Target, the growth inhibitor MazF from Euryarchaeota: MRRSRGDIWFVDLADARGHEQSGLRPAVVLAVSHGGMTIVVPLTTTPAAFSFPHTHGIERSSQNGLSSNSAALVFQIVALSQDRFVRKIGRCSVEDMEAIRVLLKDLLLLE

Starting binder, a nanobody: DVQLVESGGGLVQPGGSLRLSCAASESISEFEPSAWYRQGPGEQRELVAVIDSGGETTYADSVKGRFTISRDNAKNMVYLLMSNLRPEDTAVYYCNRGENVPWGQGTQVTVSS

The site combines strand residues of MazF, including F10, D12, L24, R25, T44, V86 and R87, with loop residues such as A14, T45, T46, S67 and S68. The nanobody starts with CDR1 against target F10, L24 and S67, CDR2 against L24, V86 and R87, and CDR3 hydrogen-bonded to T44 and T46. Its framework meets target D12, A14 and V86.

All structures and binding outcomes here are computed, not measured. Numbering runs sequentially along each chain, with no antibody scheme. Each step mutates the template, meaning the best binder so far.

## Step 1: S53M and T58S

The S53M and T58S variant is predicted to underperform the template, which stays unchanged. Binder S53 only grazes target S67, while binder T58 rests on target V86. Serine lacks threonine's methyl group and may cover that valine less well, but the variant has no reliable pose and either mutation could be responsible.

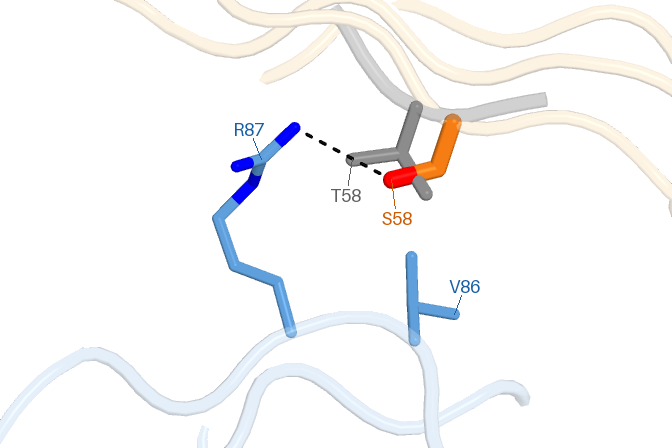
T58S beside target V86 and R87, with the old side chain gray, the new one orange and target residues blue. Only one of the repeated predictions is pictured each time, with dashes for its possible hydrogen bonds; the discussion ignores those that don't recur across predictions.

## Step 2: D52E

The predicted effect of D52E is stronger binding. Binder D52 already lies against target R87 and forms a salt bridge with it. Glutamate keeps both interactions and also reaches target F10, probably thanks to its extra methylene. Although binder L47 loses its contact with target V86, the variant becomes the template.

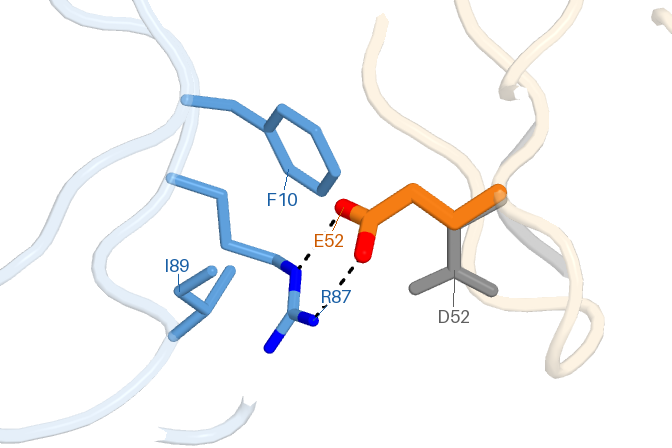
D52E with target F10, R87 and I89.

## Step 3: F31N

With F31N in place, predicted binding stays about level. The binder gives up a ring resting on target S67 and gains a hydrogen bond to target S68. This polar loop seems to accept either contact, and the template keeps F31.

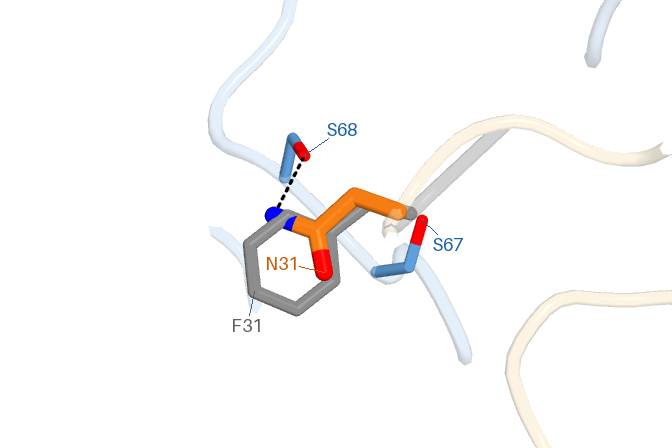
F31N with target S67 and S68.

## Step 4: P33V and E52K

Under P33V and E52K, predicted binding suffers badly, and neither is kept. In the template, P33 sits on target F10 and L24, and E52 pairs with target R87. Lysine would put a positive charge beside that arginine, a plausible cost, but the variant cannot be placed reliably and the loss of proline may matter too.

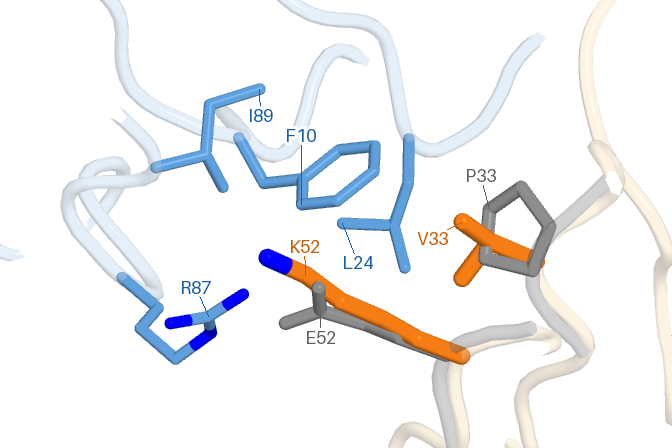
E52K and P33V laid onto the earlier design's pose, with target F10, L24, R87 and I89.

## Step 5: P33L and N96R

Introducing P33L and N96R strongly disfavors binding in the prediction, so the template stands. Binder P33 lies on target F10 and L24, while binder N96 just brushes target Q21, G23 and L24. Both replacements are larger and may crowd this patch, though there is no dependable pose to confirm it.

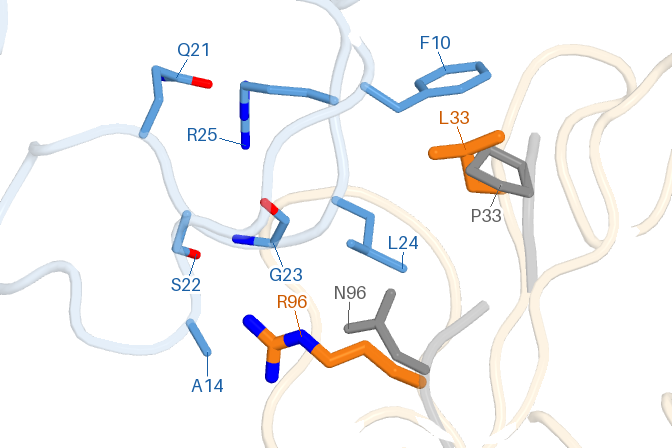
N96R and P33L with target F10, A14 and Q21 through R25.

## Step 6: E52I and G98L

The E52I and G98L variant is expected to bind far less strongly than the template and is dropped. Isoleucine cannot form the salt bridge that binder E52 makes with target R87. Leucine adds bulk where binder G98 skims target Q21, and could restrict how CDR3 bends. The pose is uncertain, and the two effects cannot be separated.

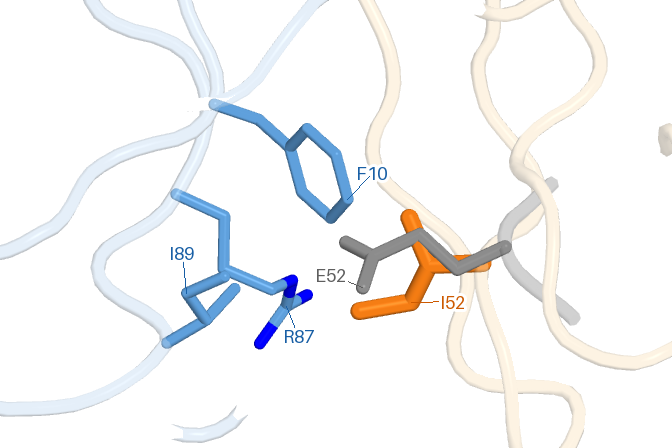
E52I with target F10, R87 and I89.

## Step 7: E32Q and E56I

Together, E32Q and E56I are predicted to outperform the template, and both carry forward. Binder residue 32 still grazes target T45, and binder residue 56 still lies against target R87. Elsewhere, binder E99 settles against target T45, while binder P33 loses target L24. Isoleucine may suit the hydrocarbon stretch of the arginine, but each mutation also removes a negative charge, and neither can take the credit alone.

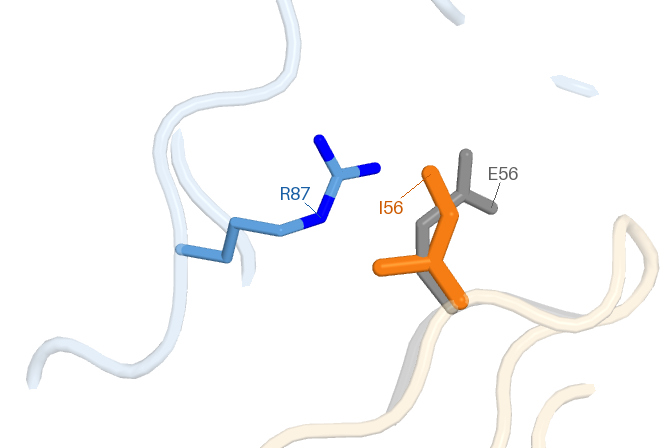
E56I with target R87.

## Step 8: S53A and G54K

The expected effect of S53A and G54K is that binding strengthens, and the pair joins the template. Alanine gives up the hydrogen bond from binder S53 to target S67. The new lysine lightly touches target G65 and S67, where glycine had no steady contact. Binder P33 regains target L24, and binder E99 no longer rests on target T45. These small shifts do not clearly explain the gain.

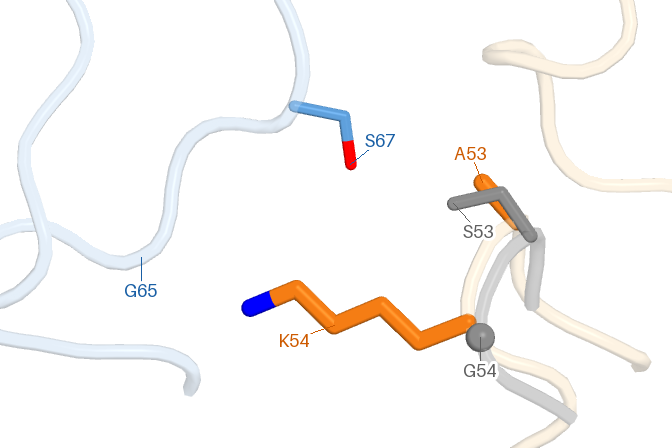
S53A and G54K with target G65 and S67.

## Step 9: F31N

With F31N on the updated template, computed binding holds roughly level. Contact with target S67 is again exchanged for a hydrogen bond to target S68. The intervening mutations appear not to alter that trade, and binder F31 stays.

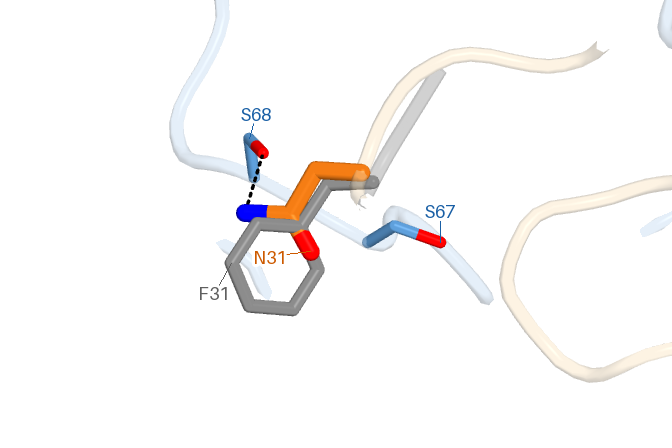
F31N beside target S67 and S68.

## Step 10: I56S

In the case of I56S, predicted binding suffers severely. Binder I56 lies against target R87, which serine scarcely reaches. Glutamate also made this contact, so the position probably needs a side chain large enough to cover the arginine. The template retains I56.

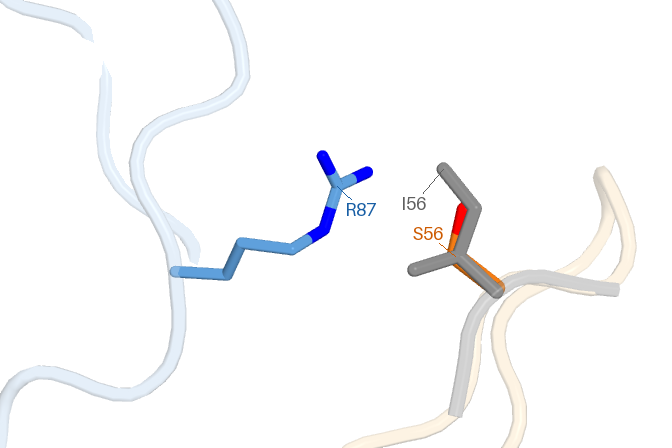
I56S with target R87.

## Step 11: V50F and T58D

Placing V50F and T58D in CDR2 is predicted to disfavor binding, and the pair is set aside. Binder V50 touches target L24, whereas phenylalanine spans target F10, L24 and V86. Binder L47 also regains target V86, but aspartate at binder position 58 nearly loses it. A charge beside this hydrophobic residue may outweigh the added contacts, or the larger ring may itself fit poorly.

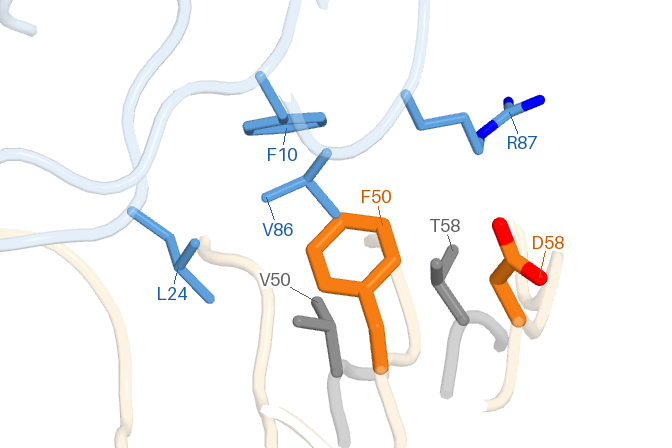
V50F and T58D with target F10, L24, V86 and R87.

## Step 12: T58F and E99T

As modelled, the T58F and E99T variant binds far less strongly than the template and is discarded. In the template, E99 forms a salt bridge with target R25 and hydrogen bonds to target T44 and T45, including the T45 backbone. Short, neutral threonine is unlikely to reproduce this network, and phenylalanine may be too bulky where binder T58 meets target V86. No trustworthy pose is available to check either idea.

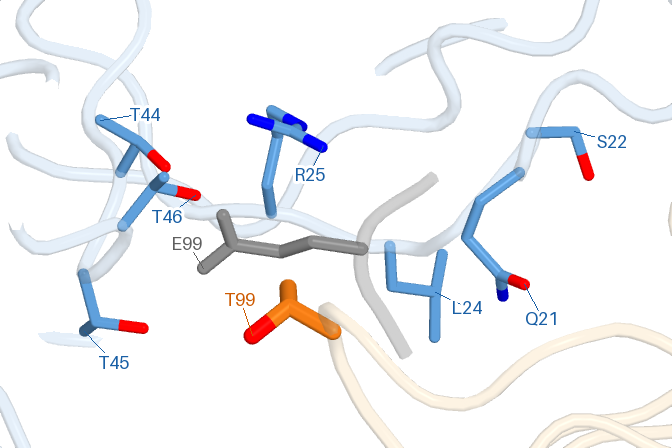
E99T with target Q21, S22, L24, R25 and T44 through T46.

## Step 13: A35T

The A35T variant outperforms the template in the prediction and replaces it. Binder A35 hardly reaches target L24, while threonine sits against it. The branched side chain probably fills a small gap beside the leucine, which binder P33 and V50 also contact.

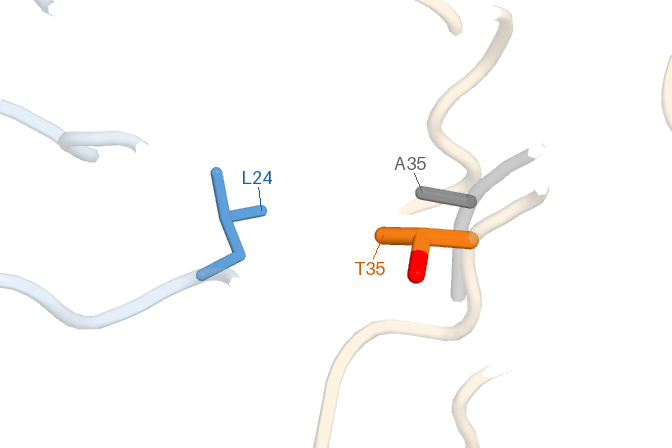
A35T with target L24.

## Step 14: P33N

The computed effect of P33N is much weaker binding, so proline stays. Asparagine still contacts target F10 and L24, but neighbouring binder Q32 loses the hydrogen bond it makes to target T45 in the template. Proline may hold CDR1 in a useful shape, and its nonpolar ring probably suits this patch better than an amide does.

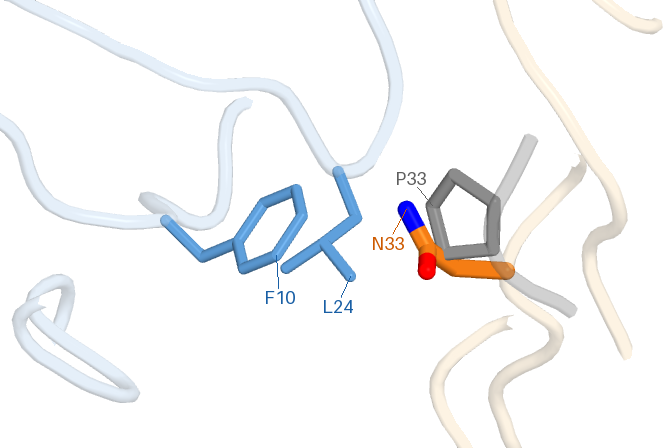
P33N with target F10 and L24.

## Step 15: F31N

With F31N added to the template carrying T35, predicted binding is about the same. Asparagine once more hydrogen-bonds to target S68 in place of the ring's contact with target S67. The two interactions seem to be of similar value, and the mutation is not adopted.

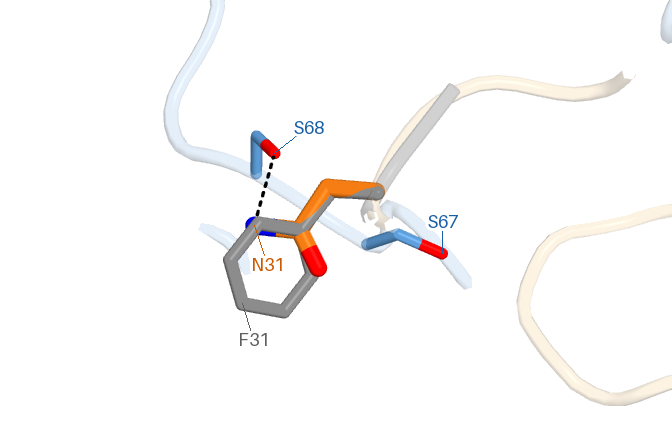
F31N near target S67 and S68.

## Step 16: F31R and E99L

Under F31R and E99L, modelled binding suffers, and the template is unchanged. Binder R31 keeps contact with target S67 and adds a backbone hydrogen bond to it, but comes close to the like charge of target R60. Binder L99 rests on target R25, P26, T44 and T45 without glutamate's salt bridge or hydrogen bonds.

Elsewhere, binder Q32 moves its hydrogen bond from target T45 to S68, and binder N100 and W103 gain hydrogen bonds to target T44 and S22, respectively. These gains apparently fail to offset the charge repulsion, the lost polar network, or both.

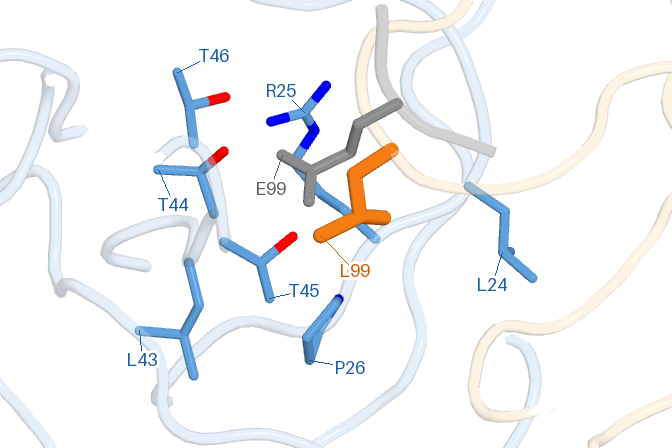
E99L with target L24 through P26 and L43 through T46.

## Step 17: T58I and E99L

Combining T58I and E99L is predicted to disfavor binding heavily, and neither is kept. Leucine again cannot supply the polar bonds from binder E99 to target R25, T44 and T45, while isoleucine enlarges the side chain facing target V86. No reliable pose emerges. E99L is a plausible cause in both pairings, but it is not tested alone.

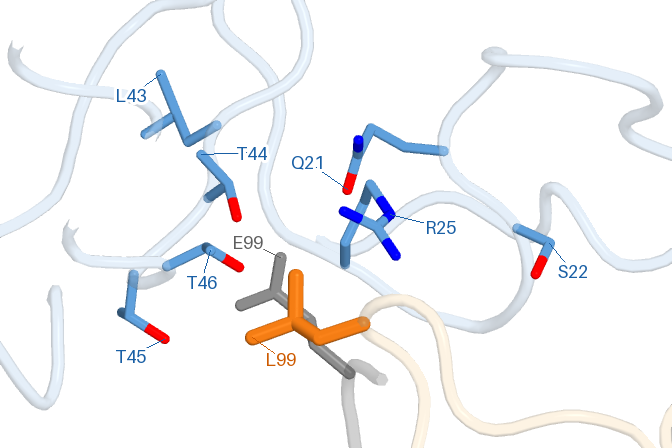
E99L with target Q21, S22, R25 and L43 through T46.

## The resulting design

Best design overall: DVQLVESGGGLVQPGGSLRLSCAASESISEFQPSTWYRQGPGEQRELVAVIEAKGITTYADSVKGRFTISRDNAKNMVYLLMSNLRPEDTAVYYCNRGENVPWGQGTQVTVSS

It carries E32Q, A35T, D52E, S53A, G54K and E56I. It is predicted to bind far better than the starting nanobody, with moderate confidence in the modelled interface.

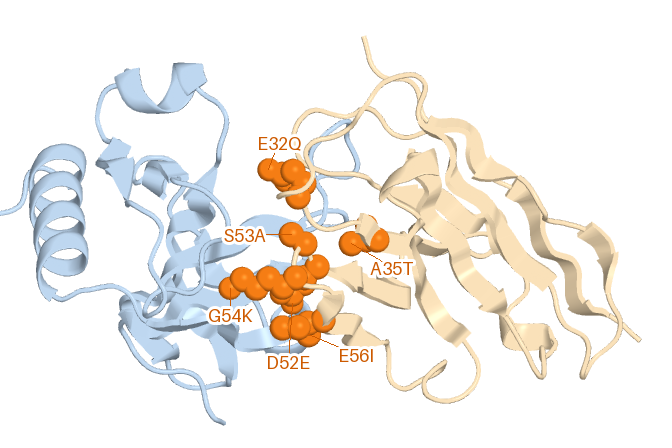
The final complex, with the target pale blue, the binder pale orange and side chains that differ from the start as orange spheres.

## What MazF wants from a binder

Around target R87, the predictions favor glutamate at binder position 52, long enough to form the salt bridge and also touch target F10, and a substantial side chain such as isoleucine at 56. On the hydrophobic patch of target F10 and L24, they favor compact binder residues: proline at 33 and threonine at 35, alongside the retained V50.

The polar part of the site appears to suit binder E99, which bonds to target R25, T44 and T45, supported by binder Q32 at target T45 and binder N100 at target T46. Framework residues Y37, L47 and W103 cover target D12 and A14, though no step tests them. Binder position 31 accepts phenylalanine or asparagine about equally, and A53 and K54 are favored as a pair.

The predictions argue most directly against serine at binder position 56 and asparagine at 33. With less certainty, because the evidence comes from paired mutations, they also argue against removing the negative charge at 52 or 99, adding bulk at 50, 96 or 98, and replacing binder T58 where it meets target V86.